Mutating a minibinder against a CBS domain-containing protein

The binder covers a largely helical surface on a CBS domain-containing protein from Lacimicrobium, where leucines, methionines and tyrosines lie among histidines and arginines. It is a minibinder of 79 residues in three helices. All structures and outcomes here are computed predictions, and none comes from an experiment.

Target sequence: MLVKDMKLHLAVHYVNGSDNTQTARALMRRHRIGALLVVDSEKSPTGIITSHDLLEVDDFVCTPVSLHASSPLITVTPDDSIRRVSELMMKQHCHHLVVVSGSEVTGMLSSLDIVNFYLQAYSTE

Starting binder sequence: QESDDEFVLRLFFRILRFAFEYLERLKNAGLLFSDEDERAYRFLLAVAKEYRKAKKKGKSPIEAFRENRRIFRAFARRQ

Backbone model:
């Protein structure tokens, strides 16, 4: 089974590394999501910031996203196996990965997305 | 085929536990922002409870999964 076989709509929400973590938290709450892609001023992906990273923040207004974001970006492709992606998440202790096709970000995967995929696969006997 | 099926299912249980522990940390910290993640956390908590019951009866994770398949199927369909 490959990443491209997942039926989920892969929507990605963005924040600039120079934005404060208050902005990131507000976006997570508004969109009801747990992770944002971090981009630079040229919209190039640089990392991921998660709701878990927010545990480390003392002052959300004064703390930039780039201080707490995970870097470098860990990526996979639509042709990667779900097995490889699952093992990568666990080895790297990360719960979100970016899906890249060519040079373009096409989505983000969470460990929950993988759980849901396996649940659907094993539930359809 | 048998070893492949068991390997894939064992990998599933590893990623399921990995995701549950992550969601549990977020829940305990008050950082579980998504309603869908909250529902997933509650579901995975119930799954963990069922697996502990099955383990006490000496059942494998595969047997426990198959016995609870209706619950997993219902959750998967709501996603």
């Amino acid at each position: 089974m490959l990443v491209k076989d997942m039926k989920l709509h892969l929507a990605v929400h963005y924040v600039n590394g120079s934005d404060n973590t208050q902005t990131a938290r507000a976006l997570m709450r508004r969109h009801r999501i747990g992770a944002l892609l971090v981009v630079d001023s040229e919209k190039s992906p640089t990392g991921i910031i998660t709701s878990h990273d927010l545990l480390e923040v003392d002052d959300f207004v004064c703390t930039p996203v780039s201080l707490h974001a995970s870097s470098p970006l860990i990526t996979v492709t639509p042709d990667d196996s779900i097995r490889r992606v699952s093992e990568l998440m666990m080895k790297q202790h990360c719960h979100h990965l970016v899906v890249v096709s060519g040079s373009e970000v096409t989505g983000m995967l969470s460990s929950l997305d993988i759980v849901n995929f396996y649940l659907q696969a094993y539930s359809t006997e | 085929q048998e070893s492949d099926d068991e390997f894939v299912l064992r990998l599933f249980f590893r990623i399921l536990r990995f995701a549950f522990e992550y969601l549990e940390r977020l829940k305990n910290a008050g950082l579980l922002f998504s309603d869908e993640d909250e529902r997933a956390y509650r579901f995975l908590l119930a799954v963990a409870k069922e697996y502990r019951k099955a383990k006490k009866k000496g059942k494998s994770p595969i047997e426990a999964f198959r016995e609870n398949r209706r619950i997993f199927r219902a959750f998967a369909r709501r996603q």

Each candidate is made from, and compared with, the parent, meaning the best design so far.

Candidate 1. Q: Would you expect V8→D + F72→W to loosen the binder's hold? A: No, the predicted hold tightens, and both mutations carry forward. In helix 1, V8 lies against target Y118 and Y122, whereas D8 forms a salt bridge with target R83, as binder D4 now does too. In helix 3, W72 keeps the old ring's contact with target L119. Charge pairing may help, but neither mutation is tested alone.

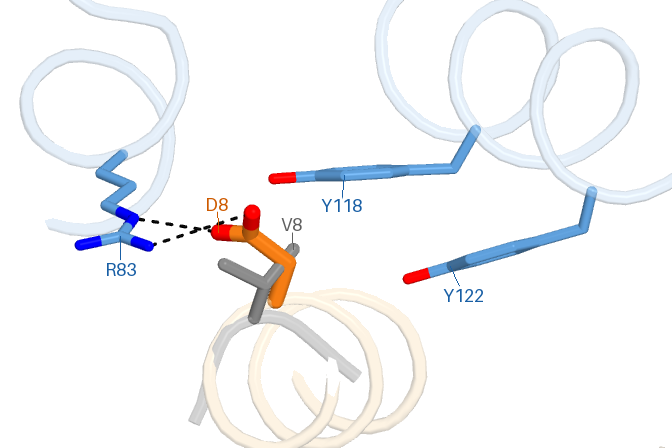
V8→D, with the old side chain gray, the new one orange, and target R83, Y118 and Y122 blue. Dashes in these pictures mark polar contacts in a single prediction; the discussion ignores those that don't recur across predictions.

Candidate 2. Q: Is Y22→E worth synthesizing for tighter binding? A: Likely yes: predicted binding improves, and this becomes the parent. Y22 in helix 1 rests against target H52, H95 and H96. Glutamate gives up H96, keeps the other two and hydrogen-bonds to H52. A carboxylate can suit histidines, though that bond need not be the cause of the gain.

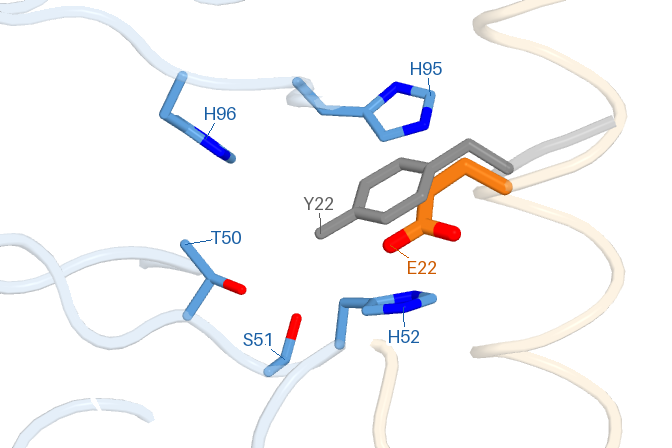
Y22→E beside target H52, H95 and H96.

Candidate 3. Q: Is N68→V tolerated without loss of affinity? A: Yes, predicted affinity even improves, so V68 joins the parent. N68 in helix 3 has no lasting target contact, and valine only grazes target L119. Contacts shift around target Y122, which gains binder D5 and D8 as partners but loses F12, while binder F18 gains a backbone hydrogen bond to target H95. The benefit may be indirect.

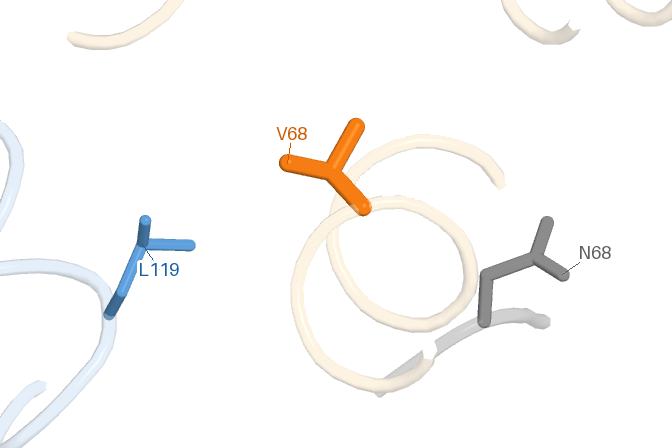
N68→V near target L119, with the old binder overlaid on the new pose.

Candidate 4. Q: Plainly, does I15→V help or harm binding? A: Neither, by prediction, and the parent stays. I15 in helix 1 sits against target S86, M90, S111 and I114. The shorter valine loses only S86, and apparently fills this site well enough.

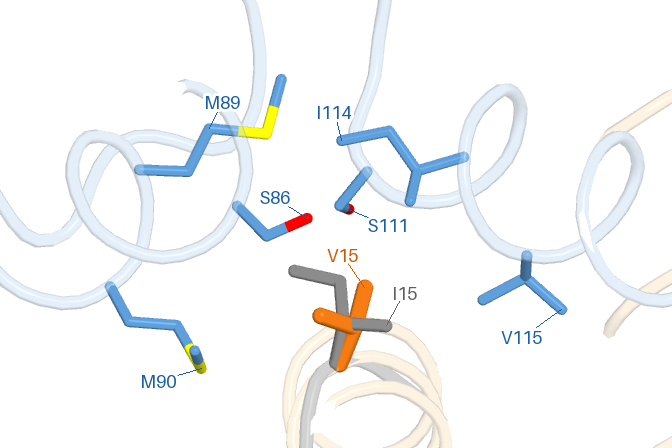
I15→V among target S86, M90, S111 and I114.

Candidate 5. Q: Is the F7→Q variant a poorer binder than the parent? A: No, it is predicted to be equivalent, and is not kept. The ring in helix 1 leans on target R83, which glutamine hardly reaches. A new hydrogen bond from binder D8 to target Y122 may compensate, or the ring may contribute little.

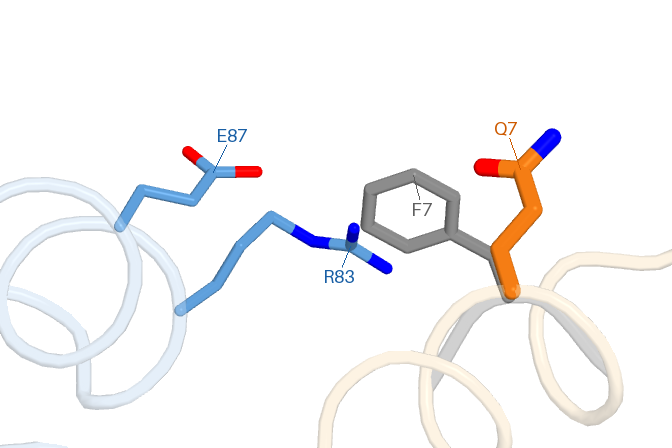
F7→Q beside target R83 and E87.

Candidate 6. Q: Would you expect V47→L to weaken the grip on the target? A: No, the modelled grip is unchanged, and the parent stands. Neither side chain at this helix 2 position steadily touches the target, which may explain the tolerance. New contacts from binder R25 and S34 to target L55 and I33, respectively, bring no evident gain.

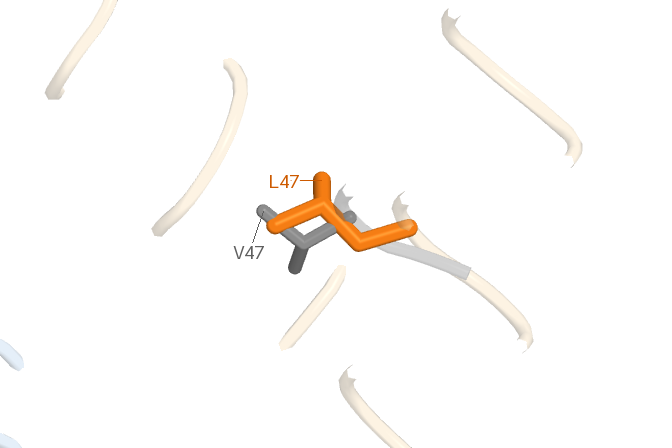
V47→L, with no target residue near enough to draw.

Candidate 7. Q: Is D4→N worth making if the goal is tighter binding? A: Probably not; predicted binding looks unchanged, so D4 stays. In this parent, D4 in helix 1 only brushes target R83 and Y122, and asparagine does the same. Its negative charge seems dispensable.

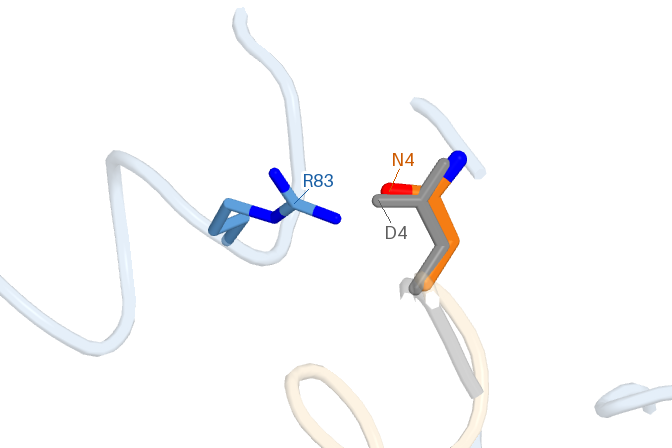
D4→N near target R83.

Candidate 8. Q: Can the binder take R25→A without losing affinity? A: Yes, computed affinity holds level, though the mutation is not adopted. Binder R25 in helix 1 skims target H52, L55 and H95, and alanine skims only L55. Binder E22 also loses its hydrogen bond to target H52, suggesting that this bond is not essential.

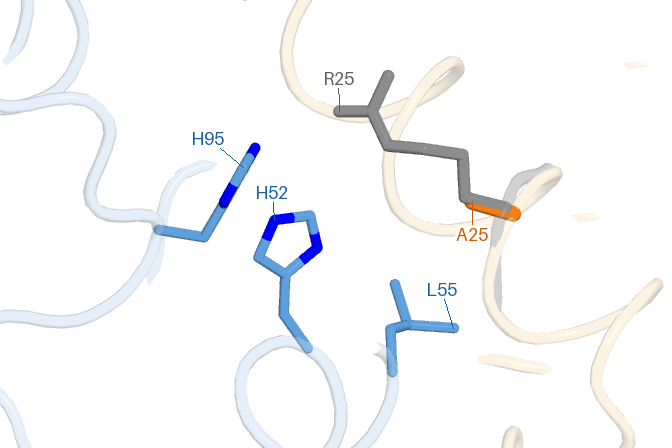
Binder R25→A near target H52, L55 and H95.

Candidate 9. Q: Does F18→A + A40→S help binding or harm it? A: Neither, really, in the prediction, and the parent remains. F18 in helix 1 nestles among target M89, M90, H93, C94, H95 and S111, while alanine scarcely reaches H95. In helix 2, S40 meets target L112 as A40 does. Small gains appear elsewhere, including binder A19 against target L112, but the contacts do not explain why losing the ring costs so little.

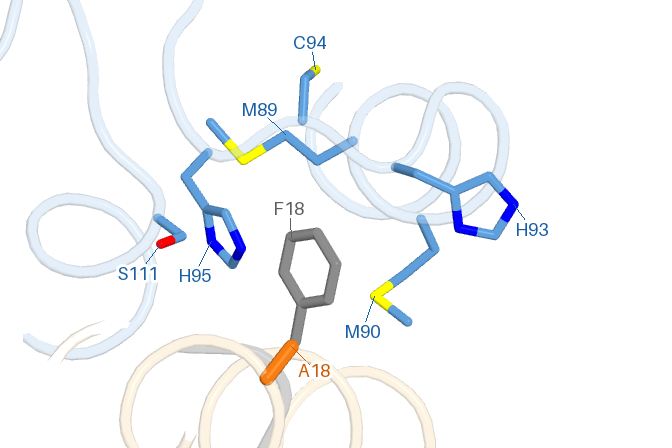
F18→A among target M89, M90, H93, C94, H95 and S111.

Candidate 10. Q: Does E22→Y make a poorer binder than the parent? A: No, the two are predicted to bind about equally, and E22 stays. Tyrosine trades the hydrogen bond to target H52 for renewed contact with target H96. Glutamate's earlier advantage does not reappear in this parent, which now carries V68, so it may depend on context.

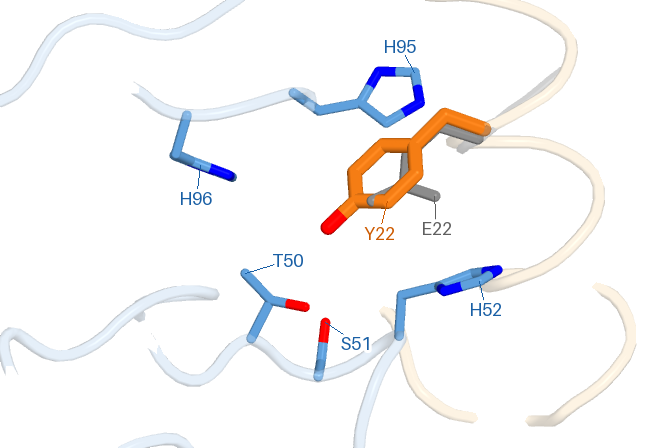
E22→Y beside target H52, H95 and H96.

Candidate 11. Q: Should D35→G be expected to loosen the hold? A: No, the computed hold is about the same, and the parent is retained. D35 in helix 2 forms a salt bridge with target R32, whereas glycine makes no persistent contact. Ion pairs often yield little because water competes for both charges, which may apply here.

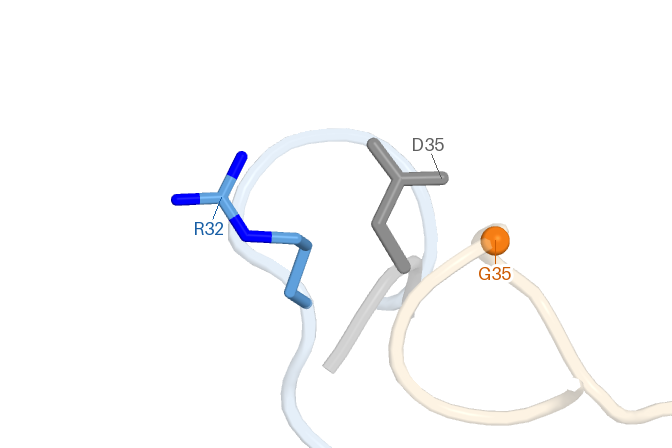
D35→G beside target R32.

Candidate 12. Q: Does F65→D merit synthesis as a tighter binder? A: No, it is predicted to bind far worse, and is dropped. F65 in helix 3 fits against target Y118, L119, Y122 and T124, and aspartate holds none of them. Binder F12 also loses target L119. A small, charged side chain probably cannot cover this largely nonpolar patch.

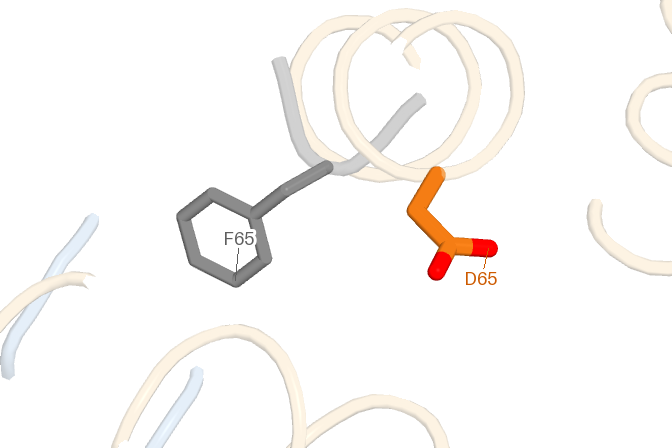
F65→D, with the old binder overlaid on the new pose and no target residue close enough to draw.

Candidate 13. Q: Is F12→Y + F43→E tolerated with affinity intact? A: No, predicted affinity falls sharply, and the pair is discarded. In helix 1, Y12 keeps F12's contacts with target V115 and Y118 but loses L119. In helix 2, F43 also touches target L119, while E43 has no steady target partner. Uncovering that leucine is a plausible cause, but the mutations' effects cannot be separated.

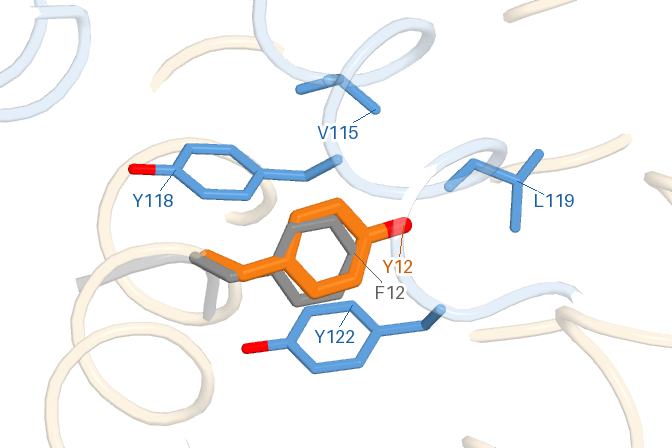
F12→Y among target V115, Y118, L119 and Y122.

Candidate 14. Q: Put simply, does E36→M help or harm? A: It greatly harms predicted binding, so E36 stays. This helix 2 glutamate only grazes target H9, and methionine makes no stable contact. Over in helix 3, binder F65 loses target Y118 and L119, and binder I62 loses target T124. The local contacts do not explain so large a loss; the binder may sit differently.

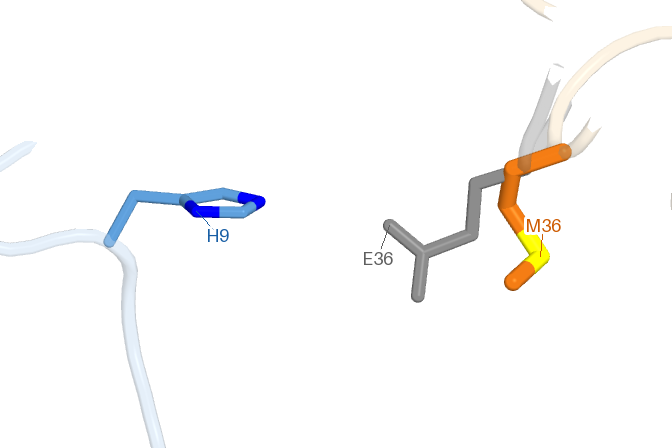
E36→M near target H9.

Candidate 15. Q: Is the E22→H variant weaker than the parent? A: No, it is modelled as an equivalent binder, and is not carried forward. Histidine still lies against target H52 and H95, without glutamate's hydrogen bond. Glutamate, tyrosine and histidine all reach these two residues, which may be enough in this parent.

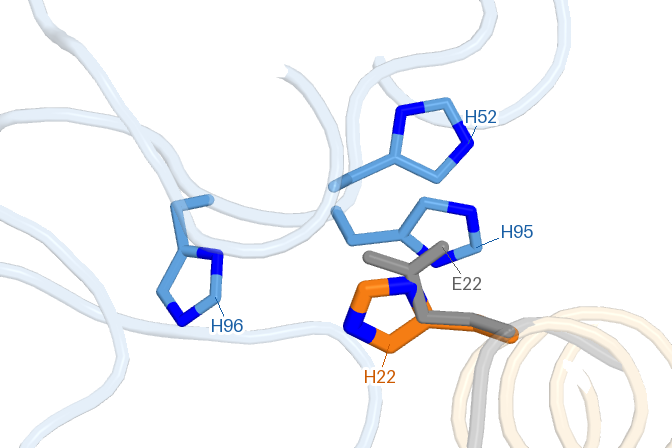
E22→H beside target H52, H95 and H96.

Candidate 16. Q: Would you expect R14→E to slacken the binder's grip? A: No, the predicted grip is unchanged, as is the parent. Both side chains at this helix 1 position rest on target M90. That contact probably uses their hydrocarbon stems, leaving the charge at the tip free to vary.

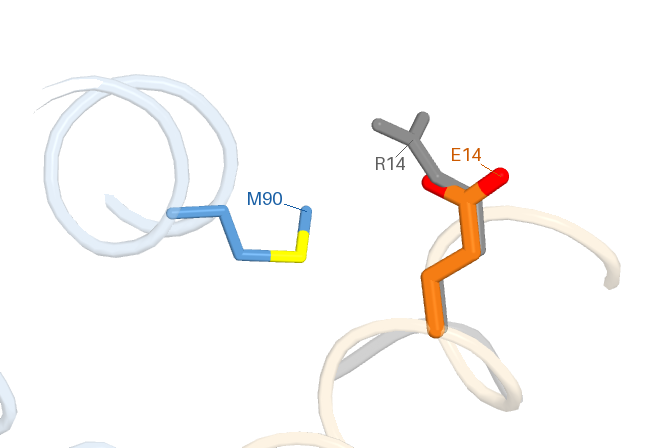
R14→E beside target M90.

Candidate 17. Q: Is R69→I worth synthesizing to gain affinity? A: No, it is predicted to bind worse, and is set aside. R69 in helix 3 hydrogen-bonds to the backbone of target Y118, L119 and Y122. Isoleucine touches target L119 and S123, but its side chain cannot donate hydrogen bonds. Arginine probably suits the exposed carbonyls where this target helix ends.

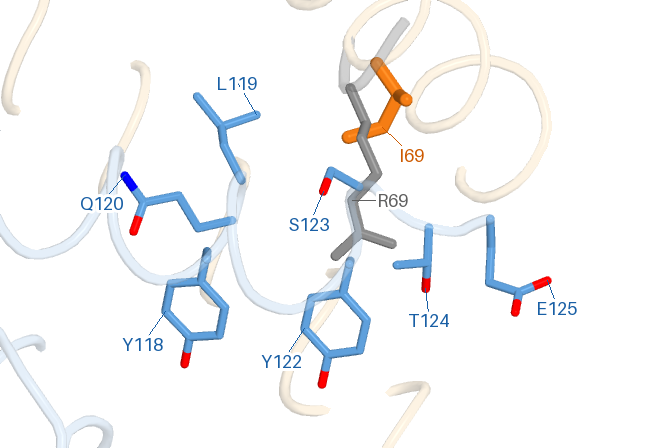
R69→I near target Y118, L119, Y122 and S123.

The best design overall is candidate 3, carrying V8→D + Y22→E + N68→V + F72→W. It is predicted to bind far better than the starting design, and its interface is modelled with confidence.

Its sequence: QESDDEFDLRLFFRILRFAFEELERLKNAGLLFSDEDERAYRFLLAVAKEYRKAKKKGKSPIEAFREVRRIWRAFARRQ

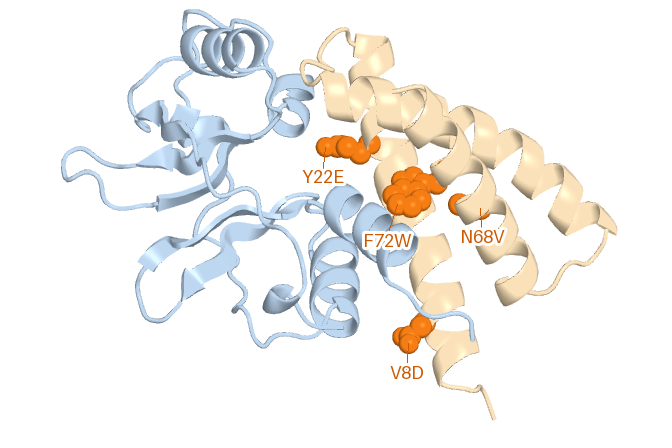
The whole final complex, with the target pale blue, the binder pale orange, and side chains that differ from the start as orange spheres.

What does this target want from a binder? The predictions chiefly favor nonpolar cover for target V115, Y118, L119 and Y122. Binder F65 is the clearest case for a large hydrophobic side chain, with F12 and F43 implicated only as a pair. They also favor arginine at binder position 69 to bond with the target backbone, valine over asparagine at 68, and glutamate over methionine at 36, the last for unclear reasons. Binder D8, facing target R83, and binder W72, on target L119, are favored together.

Binder positions 4, 7, 14, 15, 22, 25, 35 and 47 accept the substitutions tried on the best design without predicted gain or loss, as do 18 and 40 jointly, so a residue with many contacts is not necessarily indispensable. The predictions argue against putting acidic side chains on the patch around target L119, or trading the backbone hydrogen bonds of binder R69 for nonpolar contact alone.